The target is the bacterial iron transporter FeoA.

Target sequence: MLNDVKCGQRARIHCHHATGAMRRRLLDLGFVPHAEVDVIRRAPFGDPIQCRVANCCVTLSSSEAKLIEVDQEA

Starting minibinder sequence: QSILERKLKNIEYSFSVLQELREMGSPAYRRALRLFNGALERLVKMAIRKGEVSKEMIERLKKIAEKAEDKDFKKNLLRLISELEKAYNQ

A model of the two together, with the target as the first chain:
């Protein structure tokens, strides 16, 4: 899951487990299958995970990030 | 389940996401299409390289081609299917 990717690591989107409006938001932001996502920062106690996707910085909650299945290929 | 089967199932899932993005008018559609096409080419090349092309794989990709609405994508997918058929028949 994207929520398990360490800061400074890259992952590739495999599939989504989110539904409804959350799913639509994630897809529109560029979290589509096969996309590469860089995890930039994690707040010390907070949910916010800063990612780079489609050359844009996006902040996700841990609840969102745990619904995104990824491959850390290699 | 084989690595090839896992990737083929993911391609089928990815195509369903592409159709969803097209219907939504999503700004992510074009990038998703480019990424999907790249993943598809890698899958086809891997199957041929490993000698793991099957009739089932070909039929599943043909179903995607029948549903494809982007002309350039459909043309490229049909080309890749032809390469798979050539490898399968030897």
């Amino acid at each position: 899951m994207l929520n398990d990717v360490k800061c400074g690591q890259r992952a590739r989107i495999h599939c989504h487990h989110a539904t409804g409006a959350m799913r639509r938001r994630l897809l529109d932001l560029g979290f589509v299958p096969h996309a590469e996502v860089d995890v930039i920062r994690r707040a010390p106690f907070g949910d916010p995970i800063q990612c780079r996707v489609a050359n844009c910085c996006v902040t996700l909650s841990s609840s969102e990030a745990k619904l995104i299945e990824v491959d850390q290929e290699a | 389940q084989s690595i090839l089967e896992r990737k083929l199932k993911n391609i089928e899932y990815s195509f369903s996401v592409l159709q969803e993005l097209r219907e939504m008018g999503s700004p992510a559609y074009r990038r998703a299409l480019r990424l999907f096409n790249g993943a598809l080419e890698r899958l086809v090349k891997m199957a041929i390289r490993k000698g793991e092309v099957s009739k089932e794989m070909i039929e599943r990709l043909k179903k995607i081609a029948e549903k494809a609405e982007d002309k350039d994508f459909k043309k490229n997918l049909l080309r890749l299917i032809s390469e798979l058929e050539k490898a399968y028949n030897q």

All structures and binding effects described here were predicted by computation, and none is an experimental finding.

After the edits isoleucine 11 to leucine and phenylalanine 36 to tyrosine, the binder's predicted affinity stayed about level with that of the starting design, which served as the reference. Both positions only grazed the target's His34, before and after, so these conservative swaps probably had little to act on. The binder's Tyr13 slipped off target Pro33 at no evident cost. Neither edit was kept.

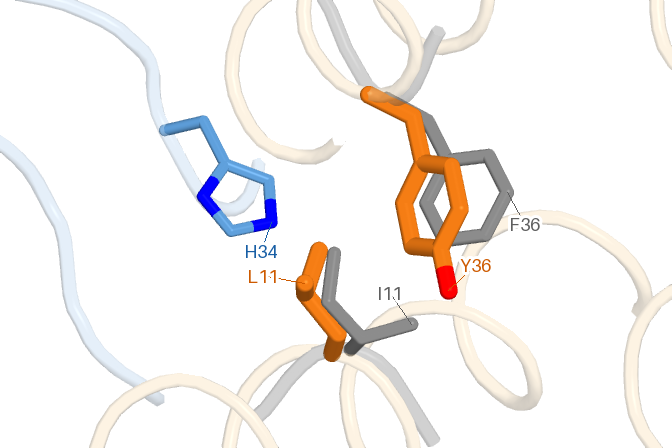
Isoleucine 11 to leucine and phenylalanine 36 to tyrosine near target His34, with old side chains gray, new ones orange and target residues blue. The close-ups each come from a single predicted structure, whose polar contacts are dashed; the text goes by what most predictions agree on, which may be fewer bonds.

Applied to the reference, tyrosine 13 to arginine and alanine 32 to glycine were predicted to disfavor binding. Tyr13, on the first helix, had lain against the target's Cys15 and Pro33 and hydrogen-bonded to the His16 backbone. Arginine traded all that for a hydrogen bond to target His14, while Gly32, on the second helix, hardly reached target Val32. The binder's Arg6 also lost its salt bridge, and new packing elsewhere apparently did not compensate.

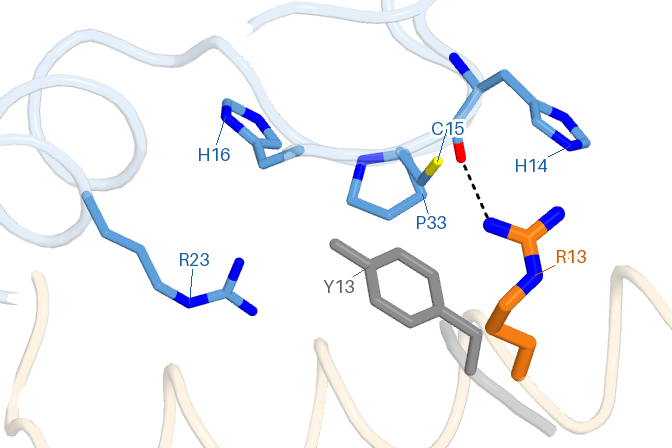
Tyrosine 13 to arginine, with target His14, Cys15, His16 and Pro33.

The computed outcome for serine 14 to asparagine with phenylalanine 36 to histidine was a loss against the reference. Ser14 had fitted against the target's Pro33 and His34, hydrogen-bonding to the latter. Asn14 bonded to the backbone of target His14 instead, leaving the new His36 to lean on target His34. The serine's original bond may have been the more useful, although the two edits were not separated.

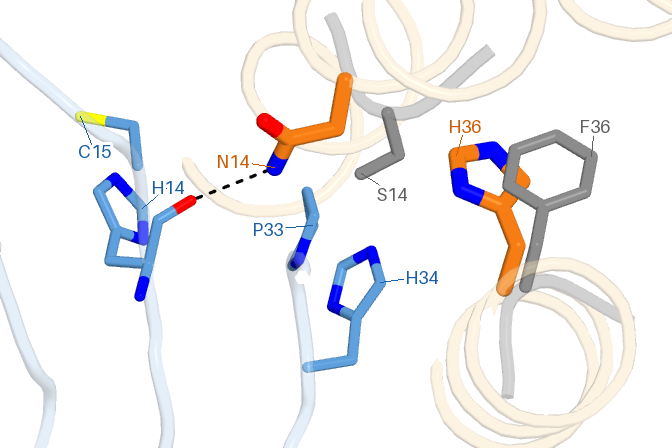
Serine 14 to asparagine and phenylalanine 36 to histidine, with target His14, Pro33 and His34.

The mutant carrying glutamate 20 to tryptophan and serine 26 to tyrosine was predicted to be far looser than the reference. Glu20 had formed a salt bridge with the target's Arg23, and Ser26, in the loop after the first helix, had hydrogen-bonded to target Asp28. The mutant could not be placed reliably on the target, so it was only an inference that bulky rings suited these polar partners poorly.

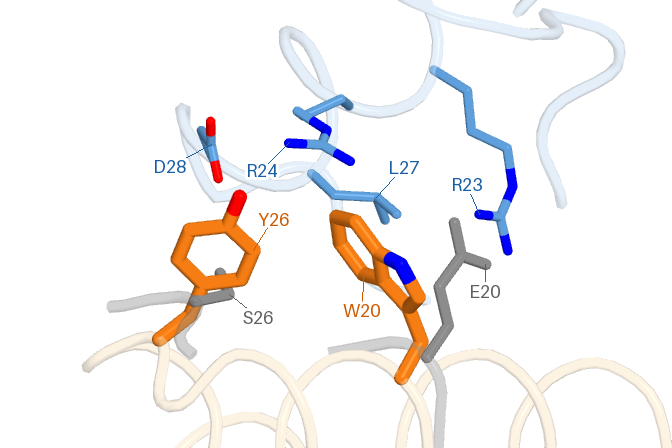
Glutamate 20 to tryptophan and serine 26 to tyrosine, with target Arg23, Arg24, Leu27 and Asp28.

Once arginine 6 to lysine and glutamate 20 to arginine were in place, the modelled binder held the target more loosely than the reference did. Arg6 had rested on the target's His14 and paired with its Asp71, but lysine kept no stable contact despite having the same charge, perhaps for want of arginine's reach and flat guanidinium group. Arg20 also found no lasting partner, having replaced an acid that paired with target Arg23.

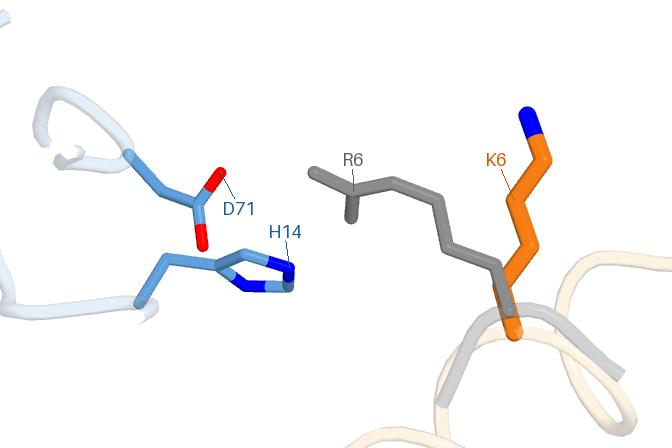
Arginine 6 to lysine, with target His14 and Asp71.

Following serine 14 to lysine and proline 27 to isoleucine, predicted affinity fell far below that of the reference. No dependable complex emerged. A long, charged lysine plausibly did not fit where Ser14 had sat against target Pro33 and His34, although removing the loop proline near target Asp28 could also have mattered.

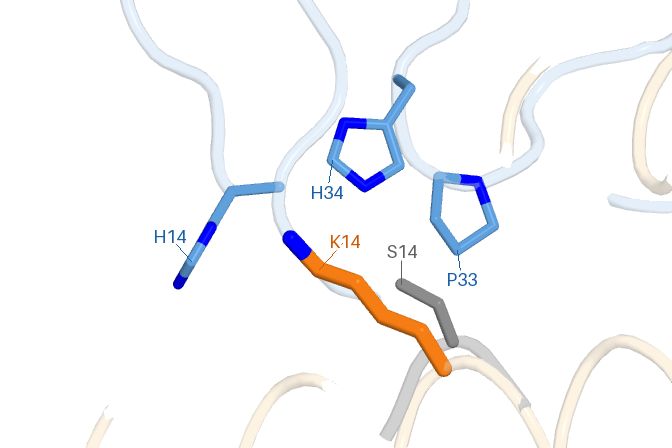
Serine 14 to lysine, with target His14, Pro33 and His34.

Applied to the reference, glutamate 20 to glutamine and alanine 28 to tryptophan were predicted to disfavor binding. Gln20 reduced the salt bridge with target Arg23 to a hydrogen bond. Trp28, early in the second helix, bonded to the backbone of the target's Asp28 and spread over its Asp28, Leu29, Gly30 and Ala54, where alanine had made little contact. However, the binder's Ser26 and Arg31 lost their hydrogen bonds, so the extra packing may have come at the expense of polar contacts. The starting design remained the reference.

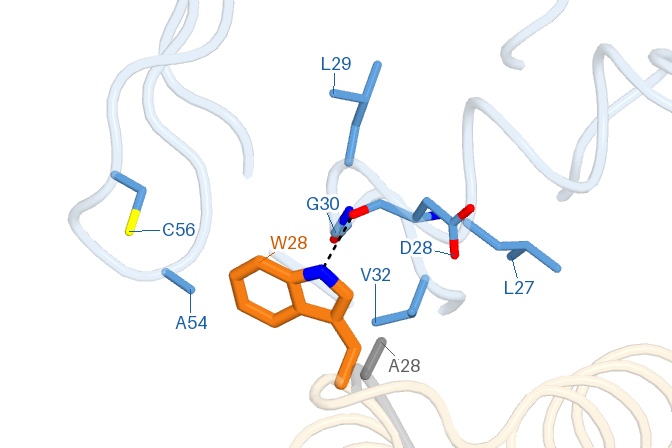
Alanine 28 to tryptophan, with target Asp28, Leu29, Gly30 and Ala54.

For leucine 35 to glutamate, the computed outcome was a gain over the reference. Leu35, on the second helix, had touched the target's His34 and Ala35, and glutamate kept those contacts while also reaching target Val32. No new salt bridge or hydrogen bond appeared, and the binder's Tyr13 and Arg31 let go of target Pro33 and Gly30 respectively, so the contacts did not readily explain the gain. This mutant became the reference.

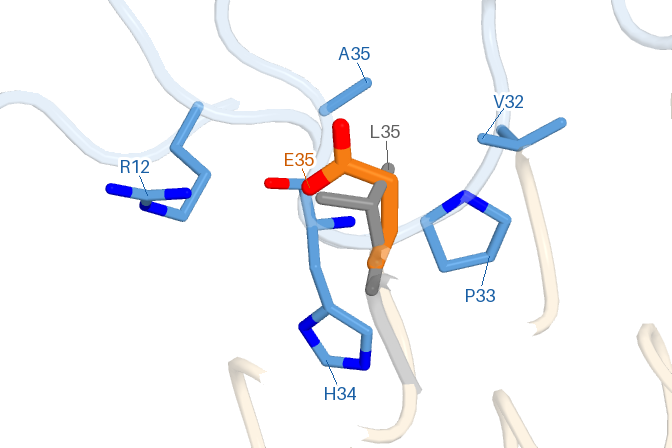
Leucine 35 to glutamate, with target Val32, His34 and Ala35.

Methionine 24 to phenylalanine with phenylalanine 36 to leucine gave a mutant predicted to be tighter than the reference. Phe24, at the end of the first helix, lay against the target's Arg24 as methionine had, and position 36 still only brushed target His34. The binder's Tyr13 regained target Pro33. An aromatic ring can pair well with arginine, but neither edit could be credited alone. Both were carried forward with Glu35.

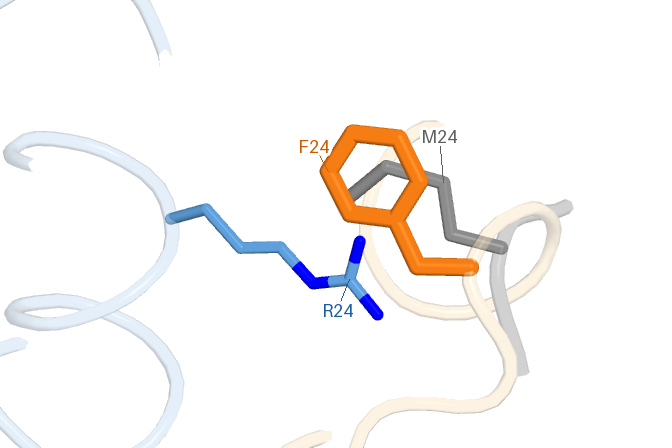
Methionine 24 to phenylalanine, with target Arg24.

Once tyrosine 13 to phenylalanine and glutamate 35 to isoleucine were made, the binder was expected to bind far more loosely than the reference. Its position on the target was too uncertain to read contacts from. The edits removed both the hydroxyl that presumably bonded to the target's His16 backbone and the glutamate that had helped earlier, and either could have contributed.

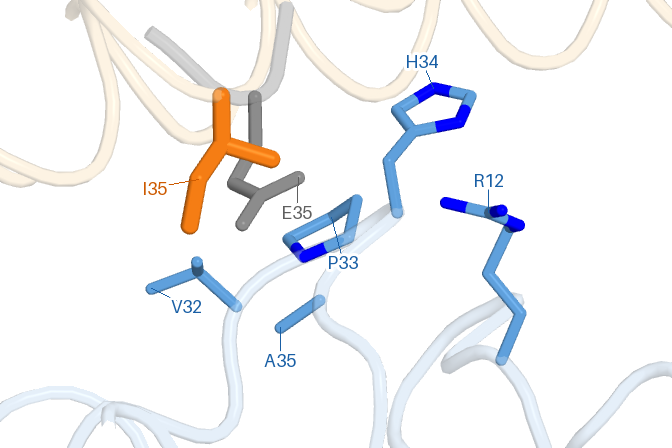
Glutamate 35 to isoleucine, with target Arg12, Val32, His34 and Ala35.

After tyrosine 13 to phenylalanine and arginine 42 to lysine, predicted affinity dropped far below that of the reference. Phe13 still covered the target's Cys15 and Pro33 but made no hydrogen bond to its His16 backbone. Lys42, like arginine, left a positive charge near target Arg12. That made the missing hydroxyl the likelier cause, though it was not tested alone, and the binder's Asn10, Pro27 and Glu35 also lost contacts.

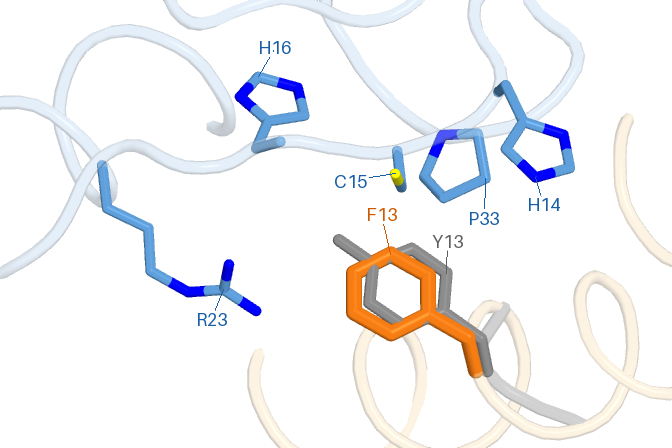
Tyrosine 13 to phenylalanine, with target Cys15, His16 and Pro33.

Applied alone to the reference, asparagine 10 to glutamate strongly disfavored modelled binding. Asn10, on the first helix, had hydrogen-bonded to both the backbone and the side chain of the target's His14. Glutamate still touched that histidine but lost the bonds and brought a negative charge close to target Asp71, while the binder's Arg6 lost a salt bridge to target Glu69. This acidic neighborhood seemed to prefer a neutral amide, which can donate hydrogen bonds as well as accept them.

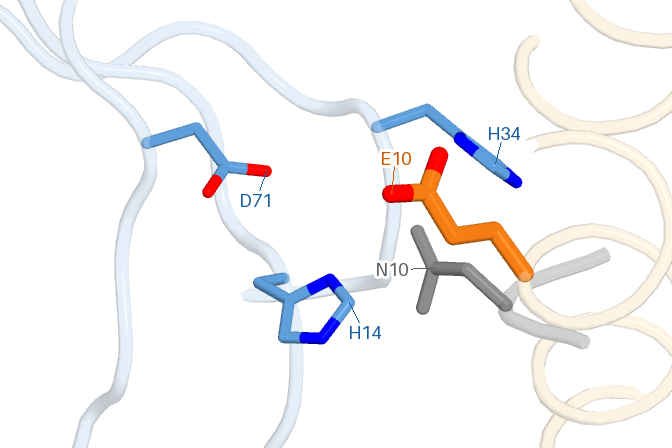
Asparagine 10 to glutamate, with target His14, His34 and Asp71.

The predicted outcome for arginine 31 to glutamine with alanine 32 to isoleucine was a large loss against the reference. Gln31 left the target's Ala54 for its Gly30 and Val32, and Ile32 extended from target Val32 to Pro33. Meanwhile the binder's Tyr13 lost its bond to the target's His16 backbone. The branched isoleucine may have crowded the interface enough to shift that tyrosine, although the glutamine could have shared the blame.

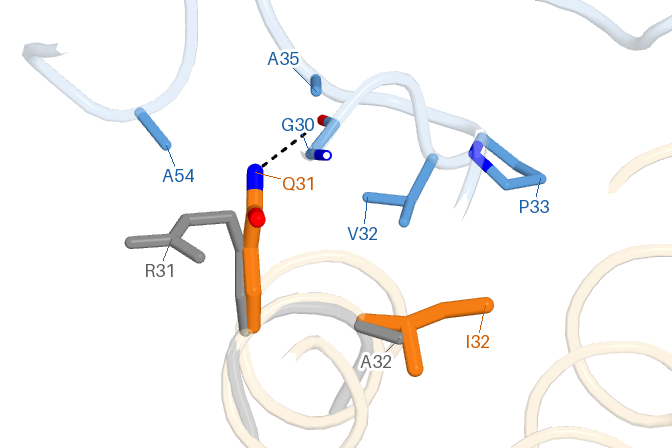
Arginine 31 to glutamine and alanine 32 to isoleucine, with target Gly30, Val32, Pro33 and Ala54.

The mutant combining alanine 28 to serine and arginine 31 to phenylalanine was computed to be tighter than the reference. Ala28 had simply rested on the target's Asp28, whereas serine hydrogen-bonded to the target backbone at Leu27, Asp28 and Gly30. Arg31 had touched only target Ala54, whereas phenylalanine also covered its Gly30, Val32 and Ala35. A small hydroxyl at exposed backbone and a ring on a nonpolar patch both made chemical sense, though their shares were unknown. Both edits entered the reference.

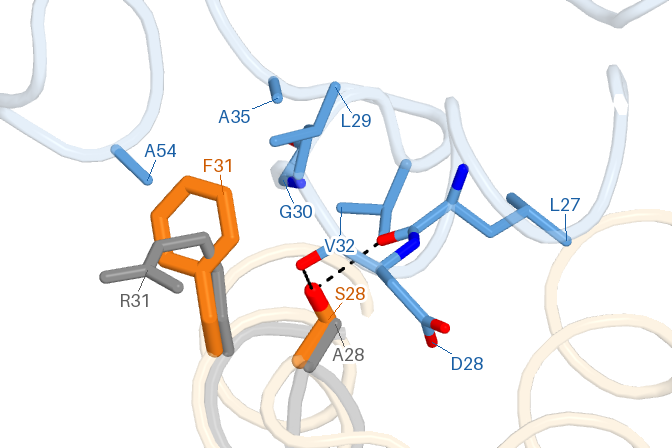
Alanine 28 to serine and arginine 31 to phenylalanine, with target Leu27, Asp28, Gly30, Val32, Ala35 and Ala54.

Once serine 14 to arginine was introduced, the binder was predicted to hold the target far more loosely than the reference. Arginine still lay against the target's Pro33 and His34 but lacked serine's hydrogen bond. Along the helix, Arg6 lost target His14 and Asp71, and Asn10 lost its bond to the His14 backbone. Together with the asparagine and lysine mutants, this suggested that position 14 had little room for anything larger than serine.

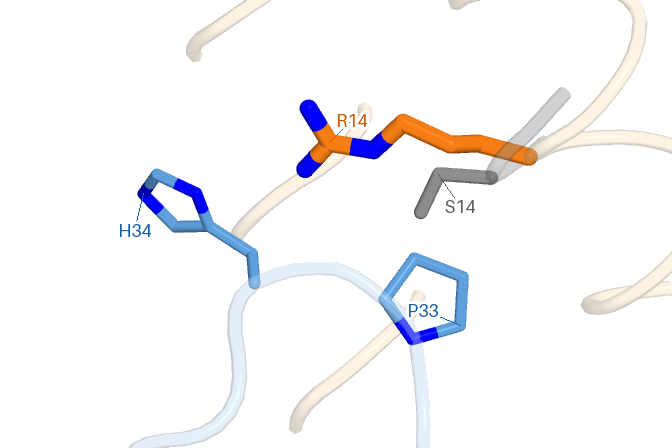
Serine 14 to arginine, with target Pro33 and His34.

Following tyrosine 13 to glutamine and alanine 32 to isoleucine, predicted affinity decreased sharply from that of the reference. No trustworthy binding arrangement was found. Glutamine lacked the ring that had covered the target's Cys15 and Pro33, and isoleucine again added bulk beside target Val32, so either edit might have been responsible.

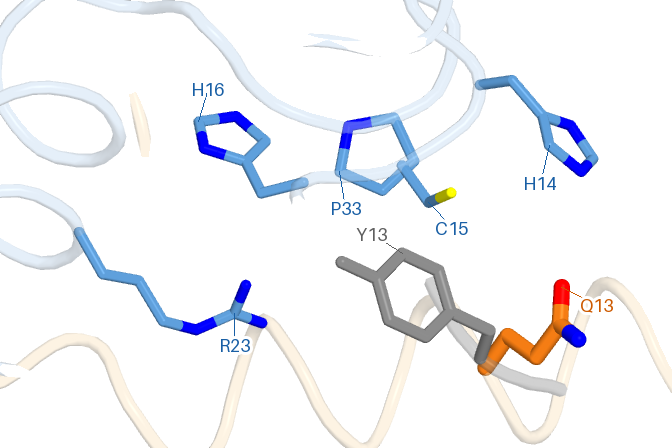
Tyrosine 13 to glutamine, with target Cys15, His16 and Pro33.

The best design therefore combined leucine 35 to glutamate, methionine 24 to phenylalanine, phenylalanine 36 to leucine, alanine 28 to serine and arginine 31 to phenylalanine. It was predicted to bind far better than the starting design, with a confidently modelled interface.

Final sequence: QSILERKLKNIEYSFSVLQELREFGSPSYRFALRELNGALERLVKMAIRKGEVSKEMIERLKKIAEKAEDKDFKKNLLRLISELEKAYNQ

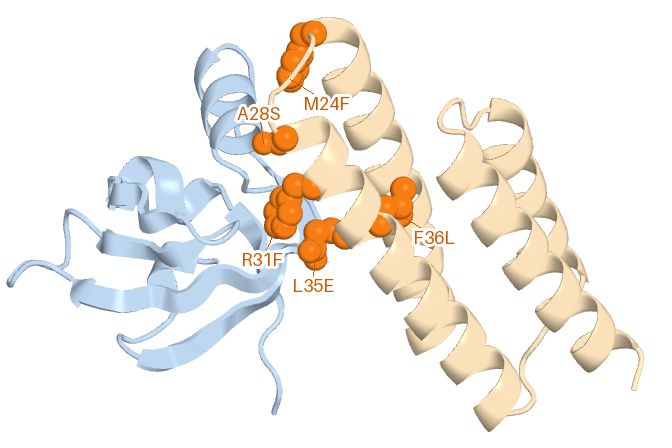
The final complex, with the target pale blue, the binder pale orange and side chains that differ from the start as orange spheres.

On the binder's first helix, the predictions favored keeping the polar contacts intact: Arg6 and Asn10 around target His14 and Asp71, Tyr13 with its ring on target Cys15 and Pro33 and its hydrogen bond to His16, a small Ser14 at target His34, and an acidic Glu20 opposite target Arg23. Only Asn10 and Ser14 among these were tested singly. The unedited Val17 and Leu21 supplied nonpolar packing against target Leu27.

Further along, the predictions favored an aromatic Phe24 beside target Arg24, small hydroxyls at binder positions 26 and 28 for target Asp28 and the nearby backbone, Phe31 on the nonpolar patch, a compact Ala32 and glutamate at 35. They argued against an acid at position 10 and bulk at 14, and, less directly because the edits came in pairs, against replacing Tyr13, resizing Ala32 or giving up the salt bridges with target Asp71 and Arg23.